Nanobody substitutions against a phage head-tail adaptor

The target is a phage head-tail adaptor from Eubacteriales.

Target sequence: MSINSNMKSLILQEYRDIITPSMARKKEWVDLENPILIAIYETDSRVNTNNVRYNESSHIGLTFSKDISAKNRLRDGNMIYNIIGVNPQGRLSQVFLKVIENVK

Starting nanobody, numbered sequentially rather than by an antibody scheme: QVQLQESGGGLVQAGGSLRLSCAASGRIDIIVAEGWYRQAPGKEREFVATIIIGDETEYADSVKGRFTISRDNAKNTVYLQMNSLKPEDTAVYYCAAQDVIHFSYDDDGLVKMRYWGQGTQVTVSS

Predicted complex (target, then binder):
């Protein structure tokens, strides 16, 4: 068992206006060109904390990126993580995440 | 629960080298930061070095260029390589760690540590 080495590259998404083939405008999540390097850890539901963000989170991420905010979400193949919040304190930012299921 | 066990302390002459080890056990899958602190007699404990996820390191100014922190993930062990030792380096050296749940920075911009070892004595003679 090693100290965490699970930094991985995930797709960063942004919610943008797009023009559909029918020339309508709608908002859609768009993959951004530059991915984000992030280590992701599952939260433990048995841990009772006073941190509302932690209690709402399914996962916590740690990243050196400063380009991530609650306006984004992360995509890992078919898995989507909503960003509940970001604590940008220090060189590492702590990212509070909620996983959602992909529906086909 | 995370347990930390230091080893490798001892007596060494000034200018010598020593390598400290810190073996981690327990719930180590959530550990995201480790480091070394030291405390000389009659003084407050002081920061020496940290290593965090992504292999980012930080050193106290007093040890930069002489000390190197590293990690062996296969052994769940963190090392402190101490070269060019001086009598001023004489102290008890403590291994420390922090998990992802309680991760935060202190006012000096260093990761706050939650788990501590018992310490190992390093004595540098003139």
């Amino acid at each position: 068992m090693s100290i965490n080495s699970n930094m991985k590259s995930l797709i960063l998404q942004e919610y943008r206006d797009i023009i559909t083939p029918s020339m309508a405008r709608k908002k859609e999540w768009v993959d951004l060109e530059n991915p984000i390097l992030i280590a992701i850890y599952e939260t433990d539901s048995r841990v009772n904390t006073n941190n509302v963000r932690y209690n709402e989170s399914s996962h916590i991420g740690l990243t050196f990126s400063k380009d991530i905010s609650a306006k984004n979400r992360l995509r890992d193949g078919n898995m989507i993580y909503n960003i509940i919040g970001v604590n940008p304190q220090g060189r590492l930012s702590q990212v509070f995440l909620k996983v959602i299921e992909n529906v086909k | 629960q995370v347990q930390l066990q230091e080893s490798g302390g001892g007596l060494v002459q000034a200018g010598g080298s020593l390598r400290l080890s810190c073996a981690a056990s327990g719930r180590i899958d959530i550990i995201v930061a480790e480091g070394w602190y030291r405390q000389a007699p009659g003084k407050e404990r002081e920061f020496v070095a940290t290593i965090i996820i992504g292999d980012e390191t930080e050193y106290a100014d007093s040890v930069k260029g002489r000390f190197t922190i590293s990690r062996d993930n296969a052994k769940n062990t963190v090392y402190l390589q101490m070269n060019s030792l001086k009598p001023e380096d004489t102290a008890v050296y403590y291994c420390a760690a922090q998990d992802v749940i309680h991760f935060s920075y202190d006012d000096d911009g260093l990761v706050k540590m939650r788990y501590w070892g018992q310490g190992t004595q390093v004595t540098v003679s003139s």

All structures and binding effects described here are computed predictions, not measurements.

Round 1. Is binding predicted to be tighter, looser or the same with I28L+F103E in the binder? Result: Much looser, so the starting design remains the incumbent. Originally, I28 in CDR1 touches target M1, and F103 in CDR3 rests on target L62 and L92. The variant cannot be placed reliably. A charge beside two leucines is a plausible cause, though neither substitution is tested alone.

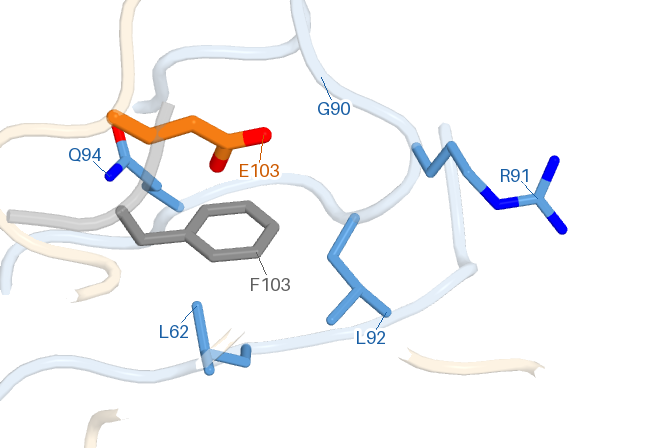
F103E near target L62, L92 and Q94, with the old side chain gray, the new one orange and target residues blue. The close-ups each come from a single predicted structure, whose polar contacts are dashed; the text follows the consensus of the predictions, so the two can differ.

Round 2. Is the D29W+F103L variant expected to hold the target as well as before? Result: Yes, about as well; the incumbent stays. Binder D29 grazes target Y41, whereas tryptophan reaches target V47. Leucine at 103 trades target L62 and L92 for Q94, and target Y41 shifts from binder V32 and V100 to I30. Gains and losses may cancel.

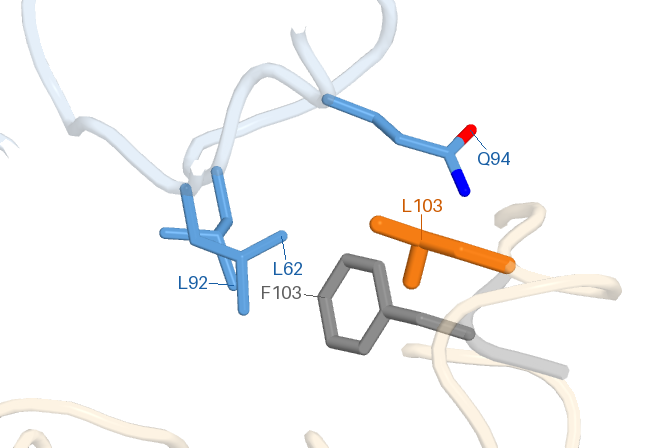
F103L beside target L62, L92 and Q94.

Round 3. Is E34D+Y105N worth pursuing for predicted binding? Result: No, it is essentially unchanged and is not kept. Binder position 34 only brushes target I3 either way. Asparagine at 105 loses the ring's packing against target L92 but still touches Q89 and G90, and hydrogen-bonds to the Q89 and L92 backbone, which may compensate.

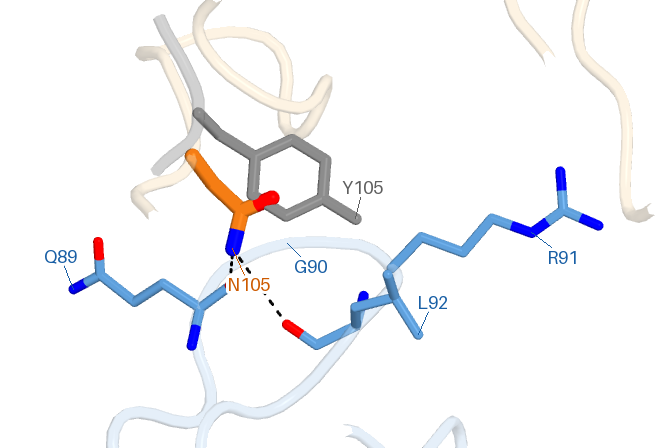
Y105N beside target Q89, G90, R91 and L92.

Round 4. Give a verdict on V32L+I101R: tighter, looser or the same predicted binding? Result: Much looser, and both are dropped. Binder V32 sits against target Y41 and L62, and binder I101 against target V47 and Y54. No dependable complex emerges for the variant. Leucine may fit the first site poorly, while arginine brings charge to the nonpolar contacts of the second.

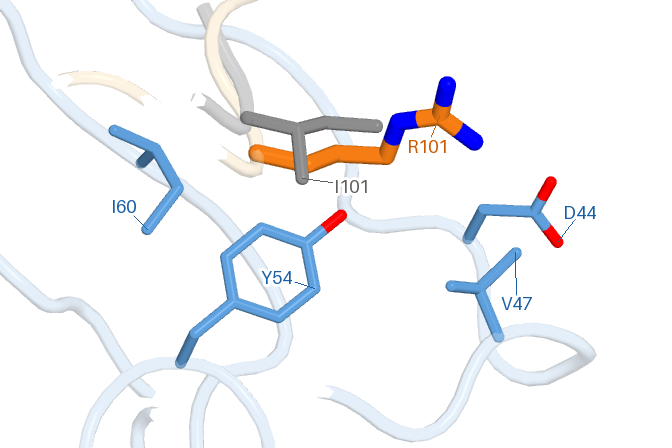
I101R among target D44, V47, Y54 and I60.

Round 5. Does the modelled I51L+I53V variant hold on as well as before? Result: Yes, and even better; it becomes the incumbent. In CDR2, the smaller valine at 53 keeps target L62 and exchanges M7 and L92 for I3, which binder L51 now brushes too. Binder Y105 gains target R91, while binder I52 loses target F64. A better fit around target I3 may explain the improvement.

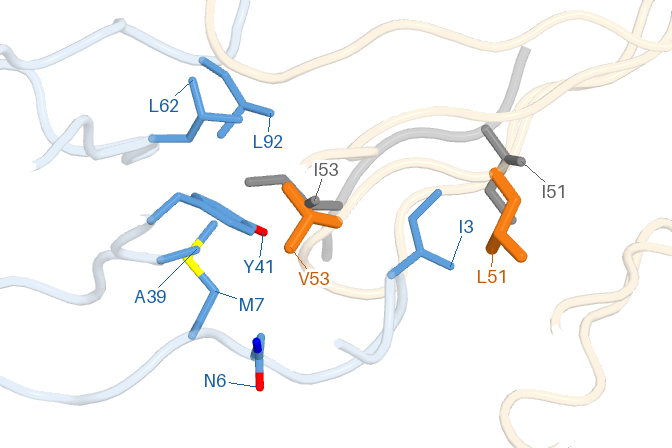
I51L+I53V near target I3, M7, L62 and L92.

Round 6. Is I30N+D108R worth pursuing for predicted binding? Result: No, it is about the same, so the incumbent stands. Binder I30 skims target Y41 and E42, and asparagine skims only Y41. Position 108 has no lasting contact with either charge. Both seem peripheral, although binder Y105 loses its packing against target R91.

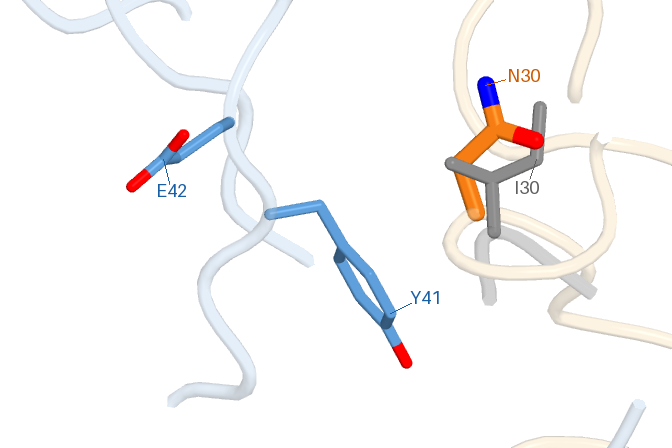
I30N beside target Y41 and E42.

Round 7. Is V32I+D55S predicted to bind more tightly, more loosely or the same? Result: More loosely, and it is dropped. Isoleucine at 32 still meets target Y41 and L62, but serine at 55 gives up target N4. Binder I101 loses its backbone hydrogen bond to target Q94, and binder Y105 its packing against target R91. Extra bulk at 32 might displace CDR3, though either substitution could be responsible.

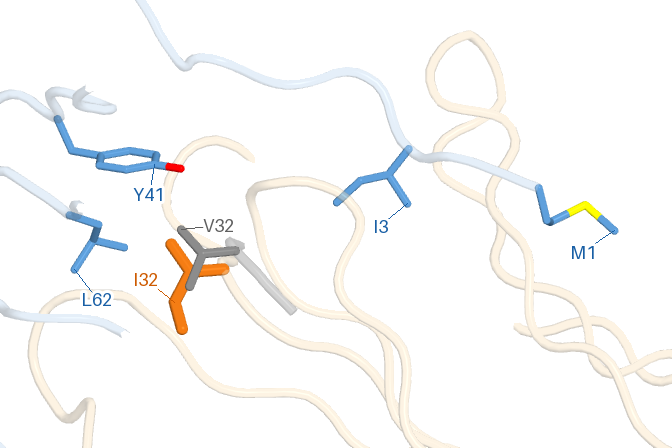
V32I among target M1, I3, Y41 and L62.

Round 8. Is V32I+I52T+F103Y expected to hold on as well as the incumbent? Result: No, far less well; none is kept. Binder positions 32 and 103 retain their packing partners, but backbone hydrogen bonds from 101 to target Q94 and from 103 to target Q89 disappear. Threonine at 52 loses faint contacts with target I3 and L92. An added methyl and hydroxyl near target L62 may disturb the fit.

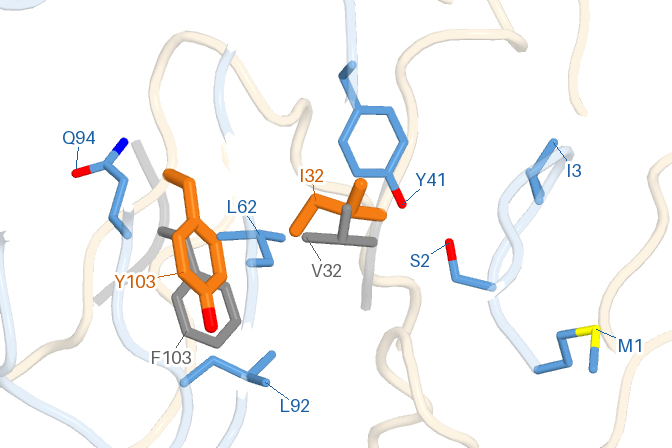
V32I+F103Y near target Y41, L62, L92 and Q94.

Round 9. Is Y105D worth pursuing for binding? Result: No, it is predicted to bind worse and is dropped. Binder Y105 lies along the target loop from Q89 to L92. Aspartate forms a salt bridge with target R91 and bonds to its backbone, but packs only against G90 and loses the L92 backbone bond. Tyrosine and the tolerated asparagine both make that bond and touch Q89, suggesting these matter more than pairing charges.

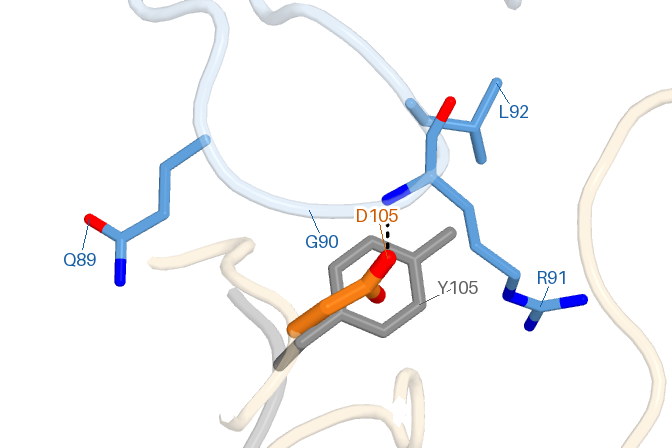
Y105D beside target Q89, G90, R91 and L92.

Round 10. Give a verdict on E34V+D55H: tighter, looser or the same computed binding? Result: About the same; the incumbent stays. Valine at 34 keeps target I3 and adds M1, while histidine at 55 moves from target N4 to a hydrogen bond with S5. Binder I31, N76 and V78 also gain target M1. These contacts bring no clear benefit, perhaps because the target's N-terminus is flexible.

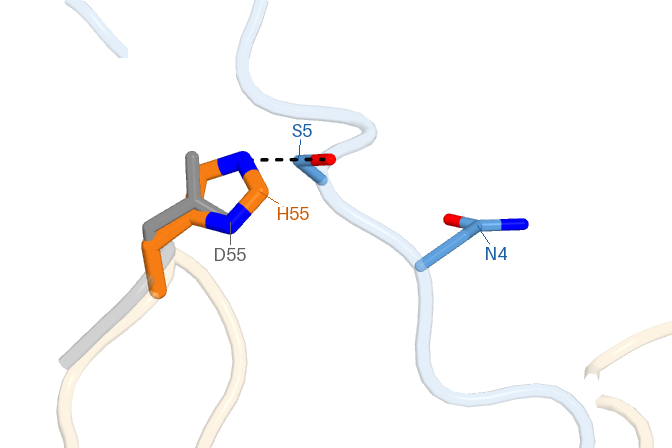
D55H beside target N4 and S5.

Round 11. Does the modelled I30G variant hold on as well as before? Result: Yes, about as well, though it is not adopted. Removing the side chain ends a glancing contact with target E42 and leaves one with Y41, while binder D55 gains a hydrogen bond to target S2. This isoleucine apparently contributes little.

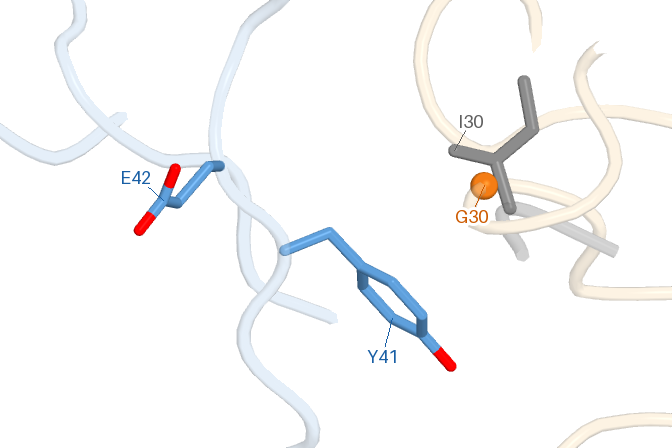
I30G beside target Y41 and E42.

Round 12. Is D29S+I31V+E34M worth pursuing for predicted binding? Result: No, it is roughly unchanged and is set aside. Previously marginal, binder positions 29 and 31 now form backbone hydrogen bonds with target S2 and I3, respectively. Methionine at 34 keeps target I3 and adds M1. Again, more contact with the N-terminus yields no evident gain.

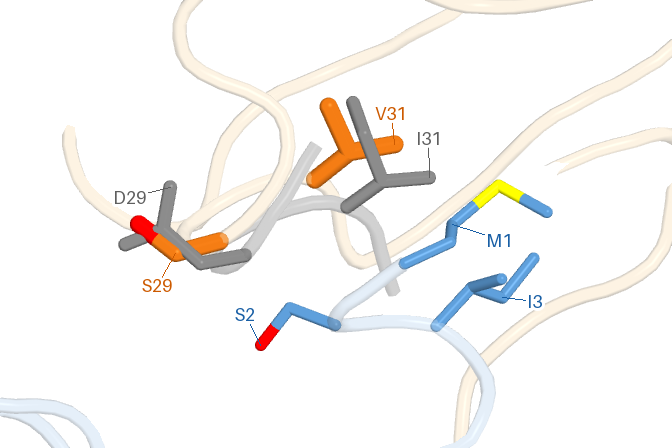
D29S+I31V near target M1, S2 and I3.

Round 13. Is predicted binding tighter, looser or the same with V32T+V53A+D55R? Result: Much looser; all are dropped. In the incumbent, binder V32 and V53 share target L62 and touch Y41 and I3, respectively, while binder D55 meets target N4. The variant has no trustworthy placement. Making one valine polar and shrinking the other plausibly weakens the hydrophobic patch, though arginine may contribute.

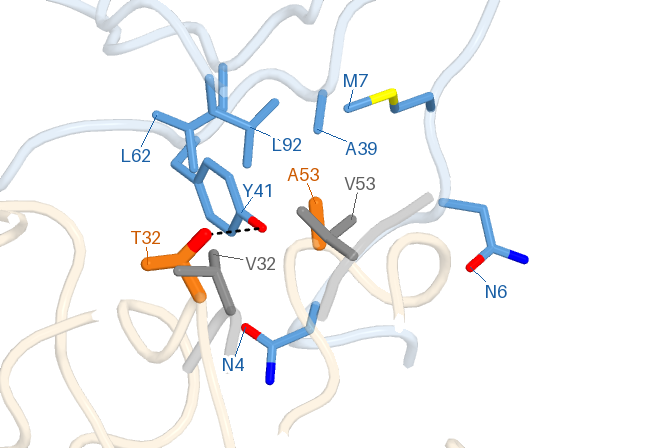
V32T+V53A near target M7, Y41, L62 and L92.

Round 14. Is I52Y expected to hold the target as well as before? Result: Yes, and even better; it becomes the incumbent. Isoleucine only grazes target I3 and L92, whereas tyrosine lies against F64, R91 and L92, probably filling unused space. Binder T57 gains a backbone hydrogen bond to target R91. Backbone bonding to target Q94 passes from binder V100 and I101 to F103, and V100 leaves target L62.

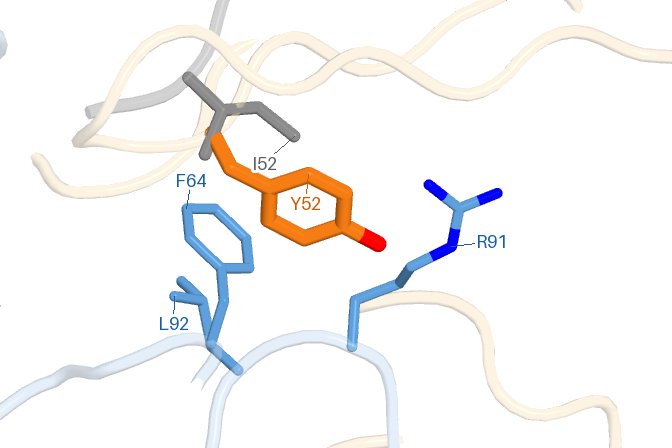
I52Y beside target F64, R91 and L92.

Round 15. Is D29H+D55P+F103R worth pursuing for binding? Result: No, it is predicted to bind far worse and is dropped. Binder D29 and D55 make only light contacts, but F103 engages target L62, L92 and Q94. The variant yields no reliable complex. As in round 1, charge at 103 is a suspect, although proline could also distort CDR2.

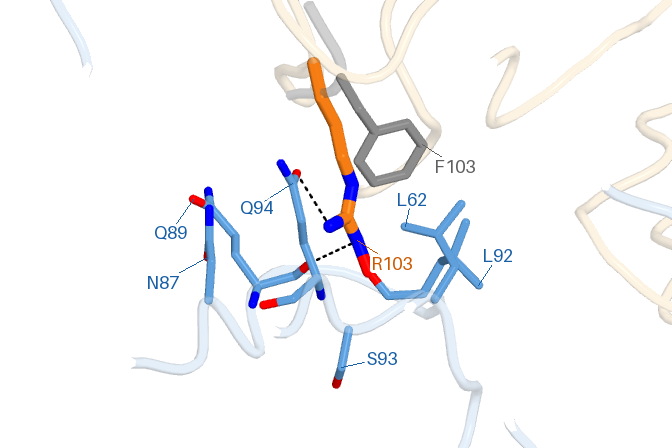
F103R among target L62, Q89, L92 and Q94.

Round 16. Give a verdict on H102N+M113F+R114A: tighter, looser or the same predicted binding? Result: Tighter, and all three join the incumbent. None of the old CDR3 residues contacts the target consistently. Afterwards, binder N102 just brushes target T49 and N51, and the other two still lack steady contact. The contacts do not explain this gain.

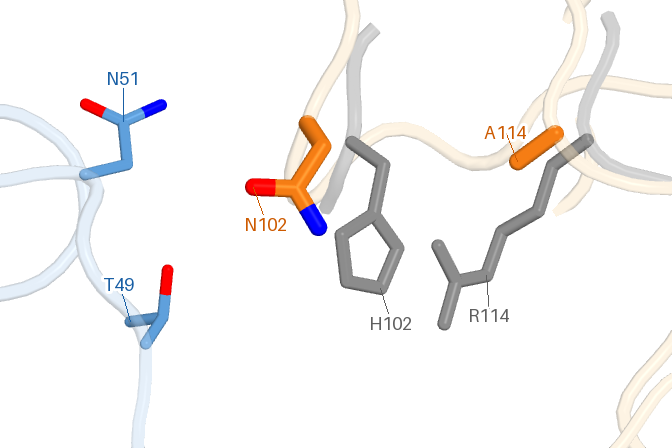
H102N+R114A, shown with target T49 and N51.

Round 17. Does the modelled V32L+E56M+V100I variant hold on as well as before? Result: No, far less well; none is kept. Leucine at 32 retains target L62 but loses Y41. Methionine at 56 touches target F64 and R91 but cannot replace glutamate's salt bridge, although binder E58 forms one with R91. Isoleucine at 100 keeps target Y41 and I60. Binder Y105 also loses its bond to the target R91 backbone, so several losses may combine.

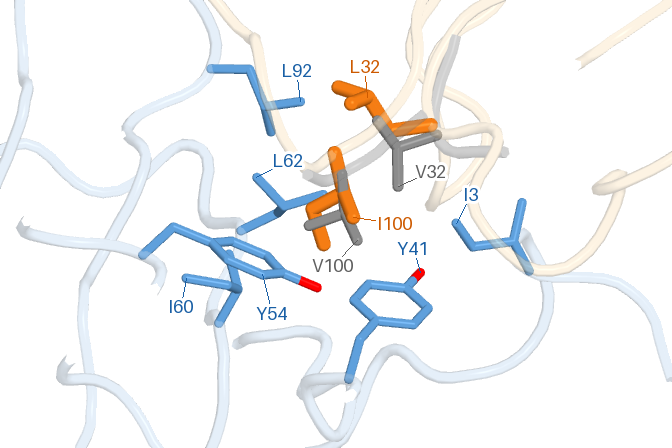
V32L+V100I near target Y41, I60 and L62.

Round 18. Is I31V+E34S+Y52I worth pursuing for binding? Result: No, it is predicted to bind far worse and is dropped. Valine at 31 gains target M1, but serine at 34 scarcely reaches target I3. Isoleucine at 52 keeps target L92 and loses F64 and R91, and the backbone bonds from binder T57 and F103 vanish. Undoing round 14 probably accounts for part of the decline.

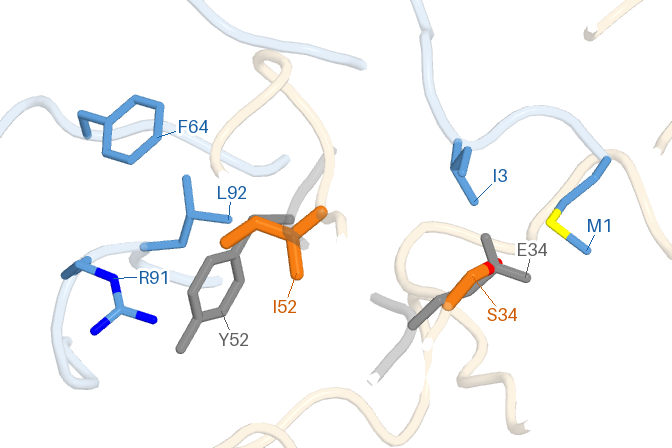
E34S+Y52I near target I3, F64, R91 and L92.

Round 19. Is predicted binding tighter, looser or the same with V32M? Result: Looser, so the incumbent stays. Like leucine, methionine keeps target L62 but loses Y41. Binder F103 loses its backbone bond to target Q94, and new contacts with target S5 and R91 do not make up the difference. This lone substitution suggests that compact valine suits the site better than a longer chain.

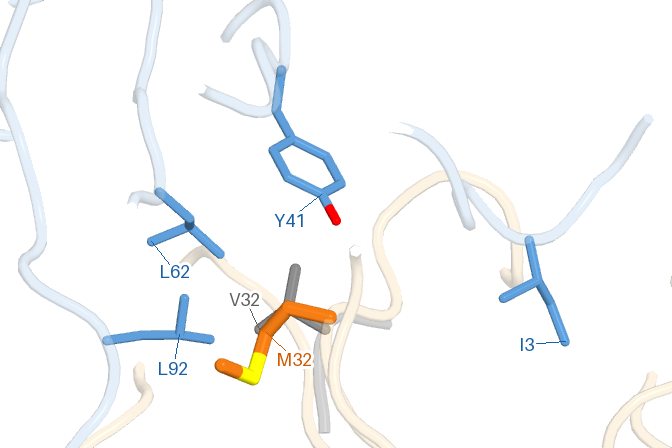
V32M among target I3, Y41, L62 and L92.

The best design carries I51L+I52Y+I53V+H102N+M113F+R114A and is predicted to bind far better than the start, with a confidently modelled interface.

Final sequence: QVQLQESGGGLVQAGGSLRLSCAASGRIDIIVAEGWYRQAPGKEREFVATLYVGDETEYADSVKGRFTISRDNAKNTVYLQMNSLKPEDTAVYYCAAQDVINFSYDDDGLVKFAYWGQGTQVTVSS

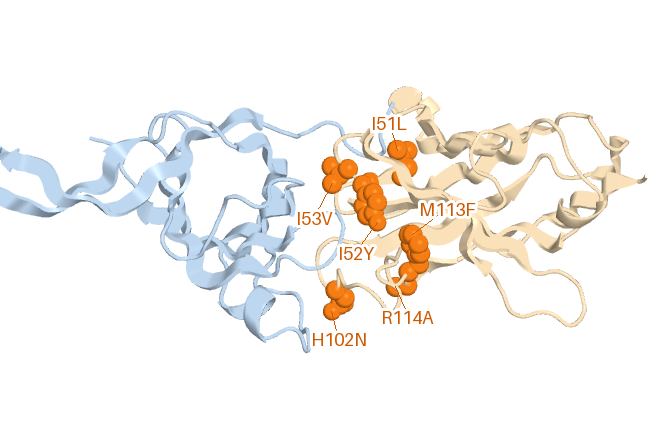
The final complex, with the target pale blue, the binder pale orange and side chains that differ from the start as orange spheres.

The predictions favor a binder that covers target Y41, L62, F64 and L92 with closely sized, largely nonpolar side chains. That means valine at binder 32, tyrosine at 52, valine at 53 alongside leucine at 51, and phenylalanine at 103, where leucine is tolerated in one combination. Binder V100 and I101 extend this surface to target I60, V47 and Y54. At the target's Q89 to L92 loop, the favored design keeps a salt bridge from binder E56 and a neutral hydrogen-bonding residue at 105. Binder N102, F113 and A114 are favored only as a group.

The predictions disfavor methionine at binder 32 and aspartate at 105. On evidence from combined substitutions, they also argue against other larger or polar residues at 32 and charges at 101 or 103. Changing binder position 30 or adding contacts with target M1 and S2 offers little predicted gain.